Side-chain substitutions in a nanobody against a bacterial DUF1064 protein

The target, a bacterial DUF1064 domain-containing protein: MIRDRTKYGAVRTDGFASKREAHRYRELRLLERSGVITGLECQVAFELQAPASTGTLATVGRYIADFVYIENGRKVVEDAKGVRTHLYQWKRRHFEIQYGMPITEV

The starting binder, a nanobody (VHH) of 118 residues: QVQLVESGGGLVQPGGSLRLSCAASGFSISKGLMIWVRQAPGKGPEWIAYIIEGITKVRDDSTKGRFTISRDNAKNTLYLQMTSLKPEDTALYYCARPVELSSPFKYRGPGTQVTVSS

In silico complex, binder last:
């Protein structure tokens, strides 16, 4: 059975890197309690992959999303950080191409 | 004391427009979450749109781009602009103020009736 794989494939932490992330978490919890969103998860890792010279896919990095949830039947991947580093911008581009979905920046 | 009072409902023909208002007192709508919810006869409540801080969302699958949520912080009033109204939009519309330490819809208004009919 792979139901527990969803929990193991998503990393949850009690700590937040900033007051901005903590505030956003409280907002999302309120939306979840109100039935607007479902499946709220924090600090969710996504592998970033590229073809190796052998032709196989290799993991070249990870993007860790601040929040992932379902809103209006659609998966939302959210980043609540106030600082957009060059590394983040590269990872965001890679993520959006590989996973075919946007990162919502708040 | 928290109070929410909706207005602007009424009878309107299909294709018409209405602007609902939700006048709030006892707290500032500029902070926290505000939601528009509707309940048609014989159906459960359905969230329509929300605003939280500077983020707004409208429920696309139900409204199909016809509704807009906004607020006027100076008047402490929440709005729902409805256009191209259809008979299936007929419902009691109310605003709610969910807060962390209470049940989600403890603070809600009595609602304003919207009836879309020929």
């Amino acid at each position: 059975m792979i139901r527990d794989r969803t929990k193991y494939g998503a990393v949850r932490t009690d700590g937040f890197a900033s007051k901005r992330e903590a505030h956003r978490y409280r907002e999302l919890r309120l939306l979840e309690r109100s039935g607007v969103i479902t499946g709220l998860e924090c600090q969710v890792a996504f592998e970033l992959q590229a073809p190796a010279s052998t032709g196989t896919l290799a993991t070249v990095g990870r993007y860790i999303a601040d929040f992932v949830y379902i809103e209006n039947g659609r998966k939302v991947v959210e980043d609540a950080k106030g600082v957009r580093t060059h590394l983040y911008q590269w990872k965001r581009r890679h993520f959006e191409i590989q996973y075919g979905m946007p990162i919502t920046e708040v | 004391q928290v109070q929410l009072v909706e207005s602007g409902g009424g009878l309107v023909q299909p294709g018409g427009s209405l602007r609902l208002s939700c006048a709030a007192s006892g707290f500032s709508i500029s902070k926290g979450l505000m939601i528009w919810v509707r309940q048609a006869p014989g159906k459960g409540p359905e969230w329509i749109a929300y605003i939280i801080e500077g983020i707004t969302k409208v429920r696309d699958d139900s409204t199909k781009g016809r509704f807009t949520i906004s607020r006027d912080n100076a008047k402490n009033t929440l709005y729902l602009q409805m256009t191209s109204l259809k008979p299936e939009d007929t419902a009691l519309y109310y605003c709610a103020r969910p807060v962390e330490l209470s049940s989600p819809f403890k603070y809600r208004g009595p609602g304003t009736q919207v009836t879309v009919s020929s």

The site centred on a helical stretch of the target, where hydrophobic Leu30 and Leu31 lay among polar Glu27, Arg33 and Ser34, and extended to Val36 in a loop and Glu71 in a strand. The nanobody met it with all three binding loops (CDR1, CDR2 and CDR3) and with Trp47 of its framework. Numbering runs sequentially along each chain, without an antibody scheme.

All structures and outcomes described here were predicted by a model, and none was measured in an experiment. Each candidate was made from, and compared with, the best design up to that point, called the parent.

Pro98→Leu, in CDR3, ranked worse than the starting design. The proline had rested against the target's Leu30, whereas the leucine lay against its Ser34. The binder's Leu33 also lost touch with Leu30, and although its Glu100 moved in, a glutamate was probably poor compensation on a hydrophobic side chain.

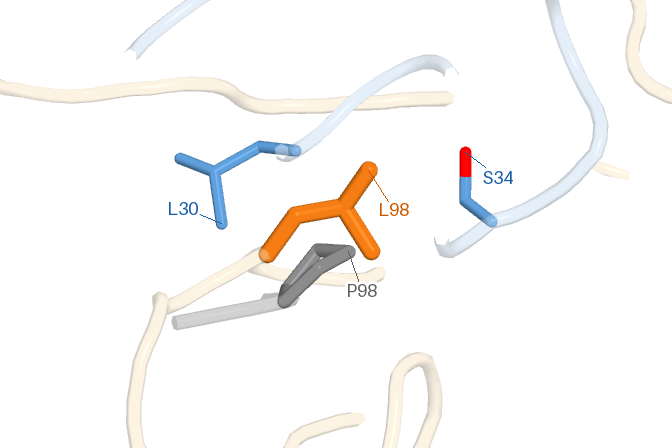
Pro98→Leu is shown with the old side chain in gray, the new one in orange, and the target's Leu30 and Ser34 in blue. In every panel, a dashed line is a polar contact in that particular model; some don't hold up in repeat predictions, and the text doesn't count them.

Phe105→Met, further along CDR3, left the ranking about where it was. Both side chains only grazed the target's Ser34. The binder's Pro98 picked up a contact with that serine to no clear benefit, and the parent was kept.

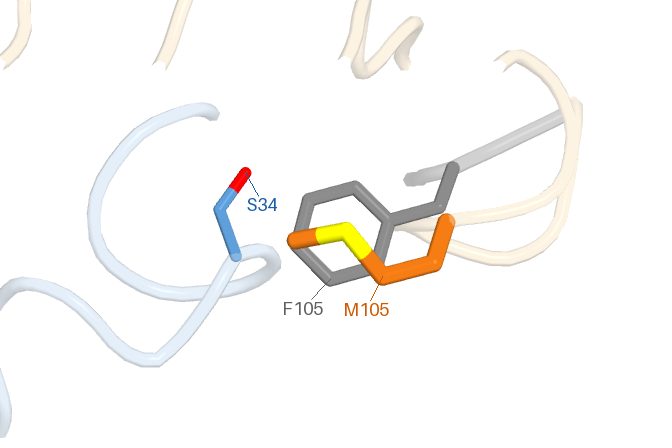
Phe105→Met is shown beside the target's Ser34.

Val99→Gly and Ser102→Gly together made the nanobody far less likely to bind, by the model. Both CDR3 residues had hydrogen-bonded to the target's Arg33 through backbone atoms, and the candidate could not be placed reliably. Glycine keeps those atoms but allows many more conformations, so the loop may have become too flexible to present them.

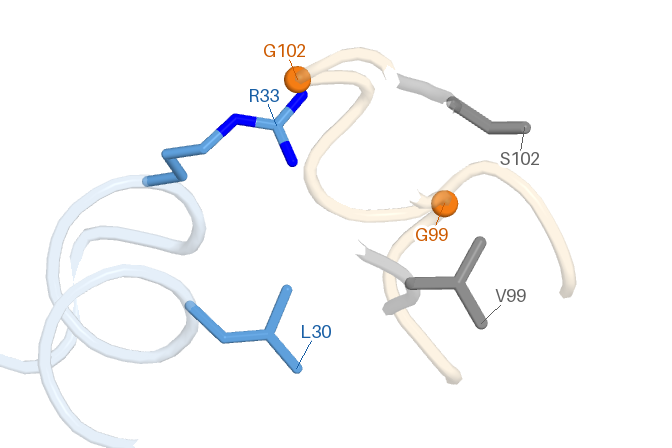
Val99→Gly and Ser102→Gly are laid onto the parent's pose, near the target's Leu30 and Arg33.

A candidate combining Pro98→Ile and Phe105→Asn came out behind in the prediction. In the parent, the proline touched the target's Leu30 and the phenylalanine skimmed its Ser34. The new pose was too uncertain to interpret, and the cost could not be assigned to either CDR3 substitution.

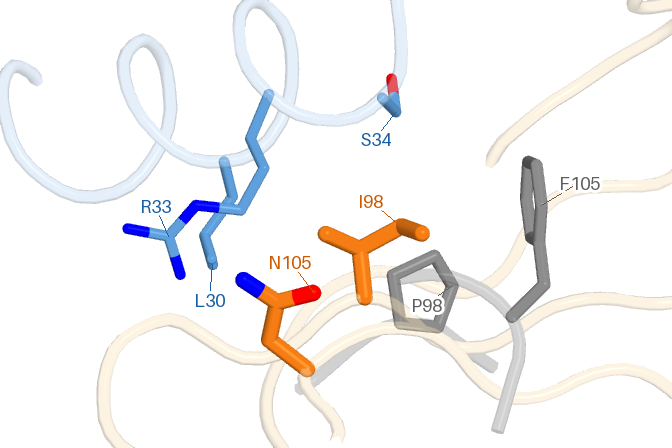
Pro98→Ile and Phe105→Asn appear with the target's Leu30, Arg33 and Ser34.

With Val99→Ile, the design ranked level with the parent, which stayed. The backbone hydrogen bond to the target's Arg33 survived. Isoleucine, like valine, branches at its first side-chain carbon, and it probably supported a similar loop shape.

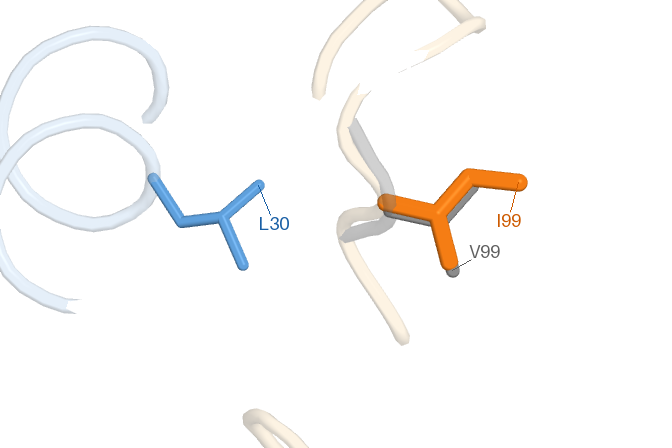
Val99→Ile is drawn near the target's Leu30.

Pro98→Trp ranked worse. The large ring lay against the target's Arg33 and Ser34 instead of Leu30, which gained a contact from the binder's Ile52. In CDR3, Glu100 and Ser102 lost their backbone hydrogen bonds to Arg33, and Pro104 came away from it, suggesting that the tryptophan crowded its own loop.

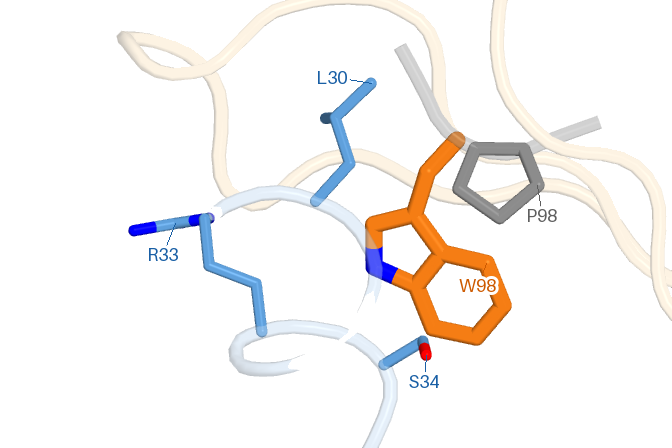
Pro98→Trp is shown with the target's Leu30, Arg33 and Ser34.

Val99→Gly on its own fell far behind in the prediction. The valine's backbone had bonded to the target's Arg33, but with glycine the model found no dependable placement. This substitution was thus enough for a large loss without any change at position 102. Given that isoleucine was tolerated, a branched side chain here probably helped to shape CDR3.

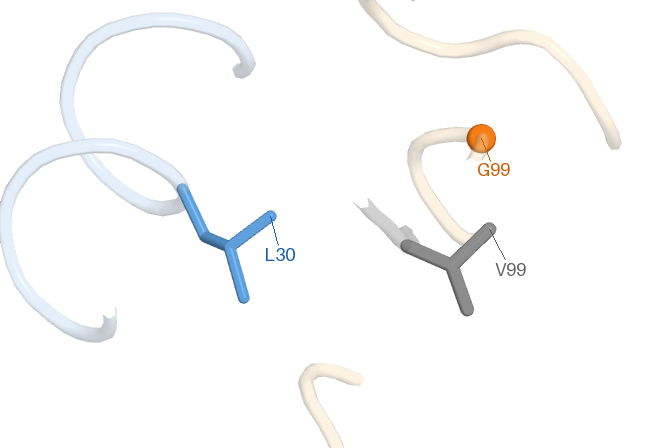
Val99→Gly appears near the target's Leu30.

Leu33→Asp in CDR1, paired with Glu53→Val in CDR2, ranked far worse. The leucine had covered the target's Leu30 and Leu31, while the glutamate had sat near the like charge of its Glu27. No trustworthy pose emerged. Putting a carboxylate against leucines is a plausible cause, but neither substitution was tested alone.

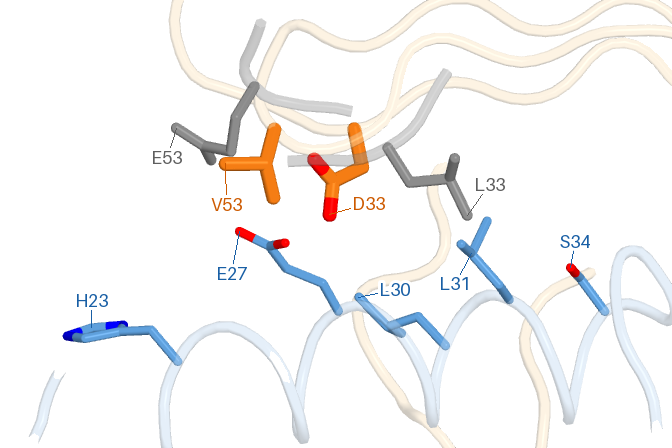
Leu33→Asp and Glu53→Val are shown among the target's His23, Glu27, Leu30, Leu31 and Ser34.

Glu53→Tyr came out ahead in the prediction and became the parent. In place of a negative charge facing the target's Glu27, there was now a neutral side chain that hydrogen-bonded to it and leaned on the target's His23. Elsewhere, the binder's Val58 and Asp60 gained backbone hydrogen bonds to the target's Asn72, while its Val99, Glu100 and Ser102 gave up theirs to Arg33. The gain may therefore have reflected both local chemistry and a shift across the interface.

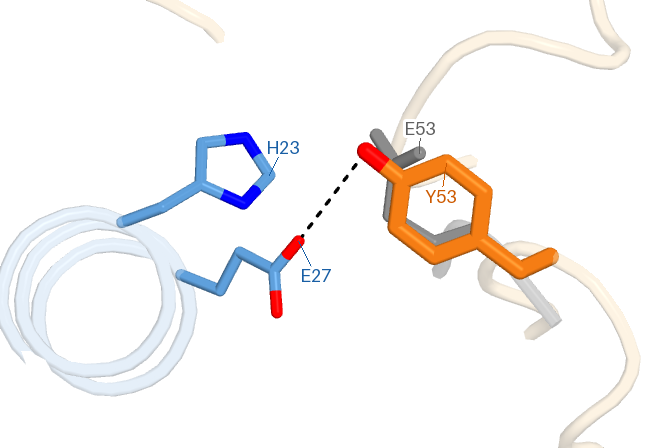
Glu53→Tyr is drawn with the target's His23 and Glu27.

Val58→Asn in CDR2 and Pro104→Leu in CDR3 left the new parent's sequence far less likely to bind, by the model. The valine had made a backbone hydrogen bond to the target's Asn72, and the proline had nestled against its Arg33 and Ser34. Losing the proline's rigidity might have mattered, but an uncertain pose and simultaneous changes left the cause open.

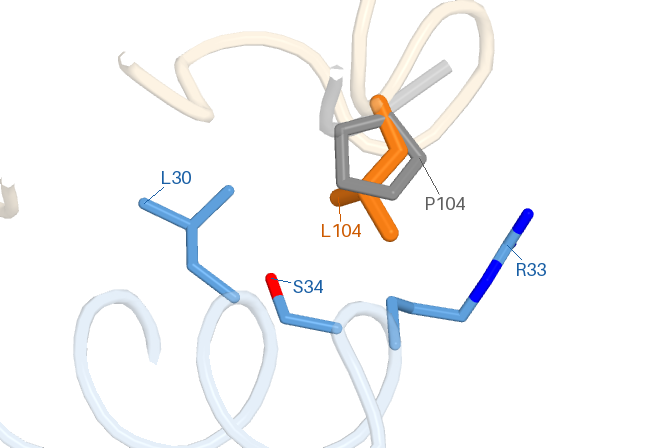
Pro104→Leu is shown with the target's Leu30, Arg33 and Ser34.

Tyr50→Phe, in CDR2, ranked far worse. The ring still lay on the target's Leu31 and Val36, but without the hydroxyl it could not hydrogen-bond to the target's Glu71. This was an unusually clean comparison: the hydrophobic contacts stayed, so the missing bond was the likely reason for the drop.

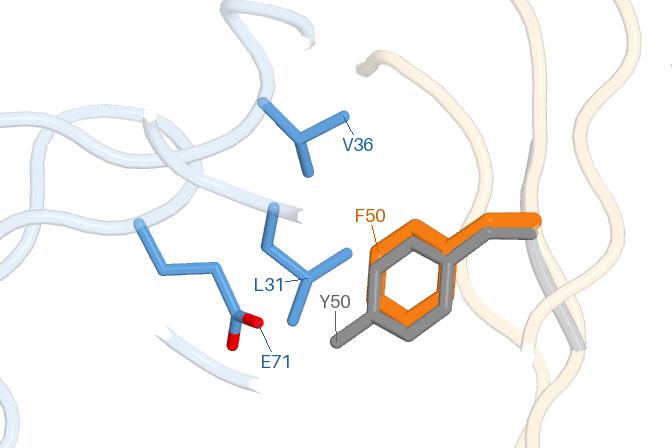
Tyr50→Phe appears with the target's Leu31, Val36 and Glu71.

The prediction put Leu101→Pro, in CDR3, far behind. In the parent, this leucine stretched along the target helix, touching Arg26, Arg29, Leu30 and Arg33, with a backbone hydrogen bond to Arg33. The candidate had no reliable pose. Proline is shorter, lacks a backbone NH and restricts the chain, any of which could have spoiled that fit.

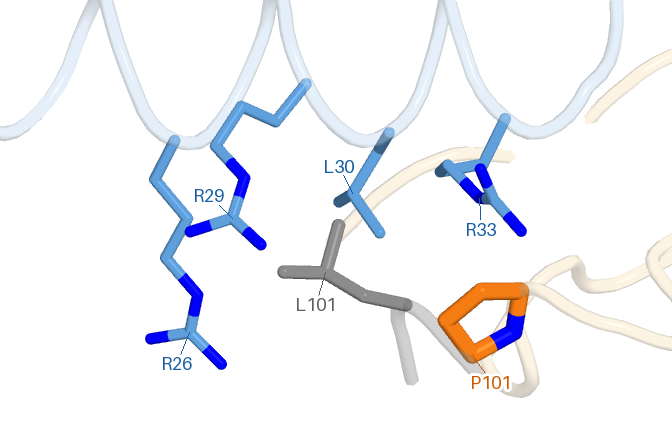
Leu101→Pro is drawn with the target's Arg26, Arg29, Leu30 and Arg33.

Val58→Tyr with Arg59→Lys, both in CDR2, made no real difference to the ranking and was not carried forward. Position 58 kept its backbone hydrogen bond to the target's Asn72, an interaction that needs no particular side chain. Position 59 stayed positive and still only brushed that asparagine.

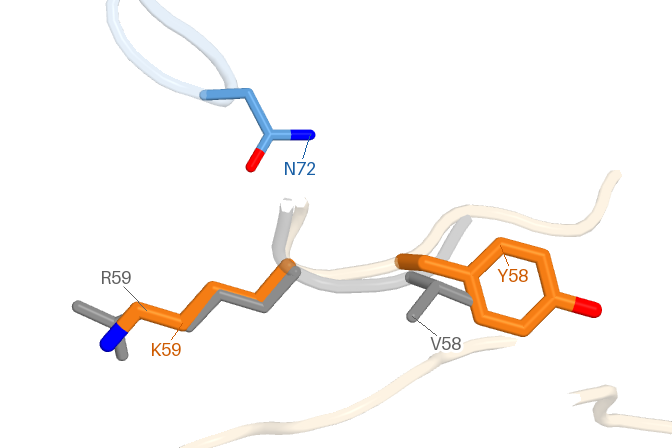
Val58→Tyr and Arg59→Lys are shown beside the target's Asn72.

Pro98→Leu, this time in the parent carrying Tyr53, ranked better and was carried forward. The leucine kept the proline's contact with the target's Leu30 and also reached Ser34, whereas in the starting design it had traded one for the other. The binder's Tyr53 settled against Glu27, and its Ser102 regained a backbone hydrogen bond to Arg33. The earlier shift in the interface had perhaps made room for leucine, a reminder that a substitution's effect depends on its background.

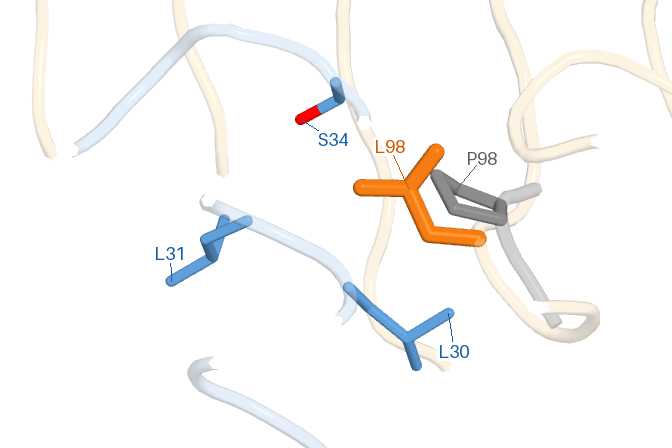
Pro98→Leu appears with the target's Leu30, Leu31 and Ser34.

Tyr53→Asp came out about even, so the parent remained. The tyrosine's hydrogen bonds to the target's His23 and Glu27 gave way to a negative charge near Glu27, which would ordinarily be costly. New contacts from the binder's Trp47 to Asn72 and from its Tyr50 to Glu71 may have compensated, but the local contacts did not explain the result.

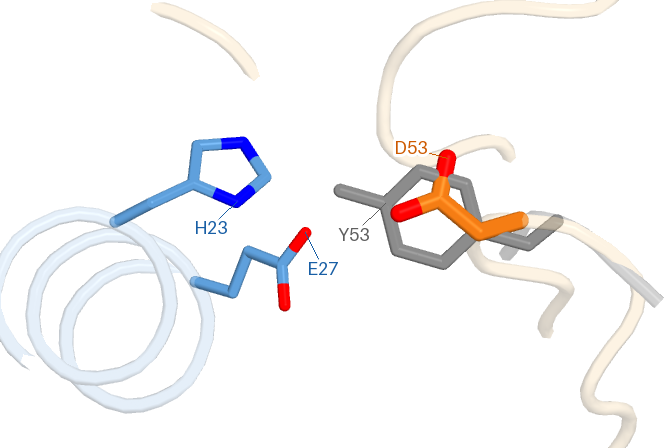
Tyr53→Asp is drawn with the target's His23 and Glu27.

By the model, Leu101→Asp was far less likely to bind. The leucine had lain against the target's Arg29 and Leu30, with its backbone bonded to Arg33, and the candidate could not be positioned with confidence. Nearby arginines might seem to invite an acid, but their chains also offer nonpolar surface, which leucine apparently suited better.

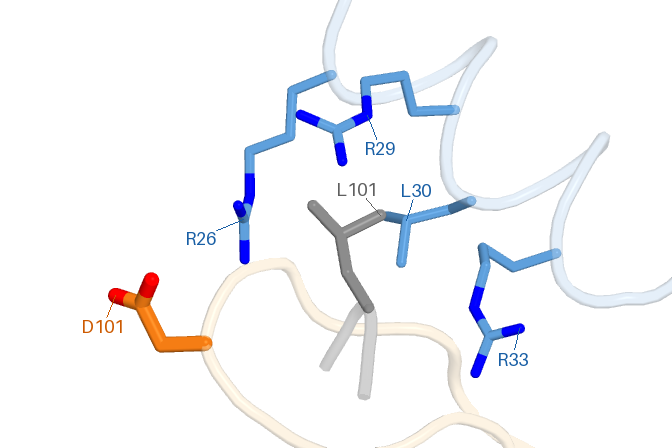
Leu101→Asp is laid onto the parent's pose, with the target's Arg26, Arg29, Leu30 and Arg33.

Leu101→Glu ranked far worse as well. The longer acid made no stable contact with the target. The binder's Glu100 instead took up contact with Leu30 and a backbone hydrogen bond to Arg33, while its Tyr53 lost the bond to Glu27. Taken together, the substitutions at position 101 suggested that leucine's hydrophobic fit along the helix was hard to replace.

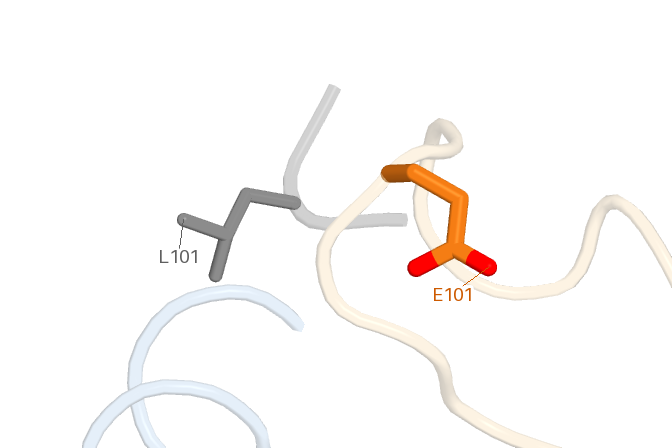
Leu101→Glu is shown with the parent laid onto the new pose, and no target residue is near enough to be drawn.

Tyr53→Asp combined with Ile55→Arg, both in CDR2, came out ahead in the prediction and became the parent. The isoleucine had held no consistent contact in the previous parent, but the arginine formed a salt bridge with the target's Glu27, despite lying near its positive Arg24. Asp53 again exchanged the tyrosine's hydrogen bonds for a like charge beside Glu27. The binder's Trp47 gained contact with Asn72, and its Leu33 lost contact with Leu30. Since Tyr53→Asp alone had been neutral, the gain pointed to the arginine, at least alongside Asp53.

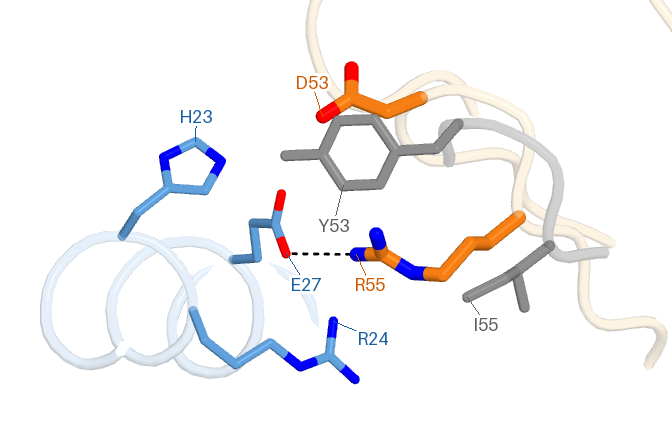
Tyr53→Asp and Ile55→Arg appear with the target's His23, Arg24 and Glu27.

Phe105→Leu, in CDR3, ranked far worse. The phenylalanine by now rested on the target's Ser34, and so did the leucine. The visible loss was elsewhere, in a salt bridge between the binder's framework Asp60 and the target's Arg74. The ring may have helped to orient this parent, but the local contacts did not account for the drop, and methionine had been tolerated in the starting design.

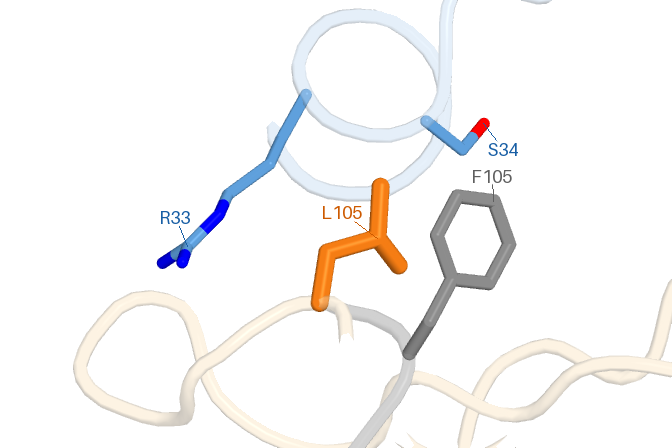
Phe105→Leu is drawn with the target's Arg33 and Ser34.

The best design overall was the one produced by Tyr53→Asp with Ile55→Arg. It ranked far better than the start, from which it differed by Glu53→Asp, Ile55→Arg and Pro98→Leu, and its interface was predicted with confidence.

Its sequence: QVQLVESGGGLVQPGGSLRLSCAASGFSISKGLMIWVRQAPGKGPEWIAYIIDGRTKVRDDSTKGRFTISRDNAKNTLYLQMTSLKPEDTALYYCARLVELSSPFKYRGPGTQVTVSS

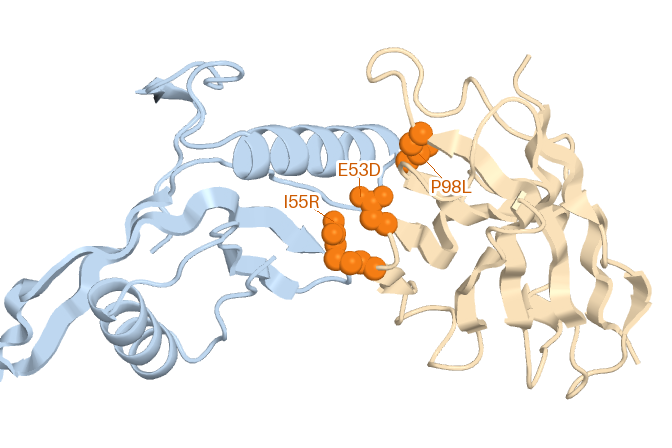
The whole final complex is shown with the target in pale blue, the binder in pale orange, and the side chains that differ from the start as orange spheres.

Against this target, the predictions favored hydrophobic cover for the helix: the binder's Leu98 and Leu101 on Leu30, its Leu33 and Tyr50 on Leu31, and its Trp47 and Tyr50 on neighboring Val36. Leucine at position 98 helped only in the background where it reached Leu30. Around this core they favored matched polar partners, with the binder's Tyr50 hydroxyl and Lys57 engaging Glu71, its Arg55 pairing with Glu27, its Asp60 pairing with Arg74, and its backbone bonding to Arg26, Arg33 and Asn72. Binder position 53 accepted tyrosine or aspartate, and positions 58 and 59 tolerated tyrosine and lysine together.

In CDR3, the predictions also favored valine or isoleucine at position 99 and, in the best design, phenylalanine over leucine at 105. They argued against tryptophan at 98, glycine at 99, proline or an acid at 101, and removal of the hydroxyl from Tyr50 in CDR2. The binder's Leu33 and Pro104 also looked worth keeping, although each was replaced only together with another residue.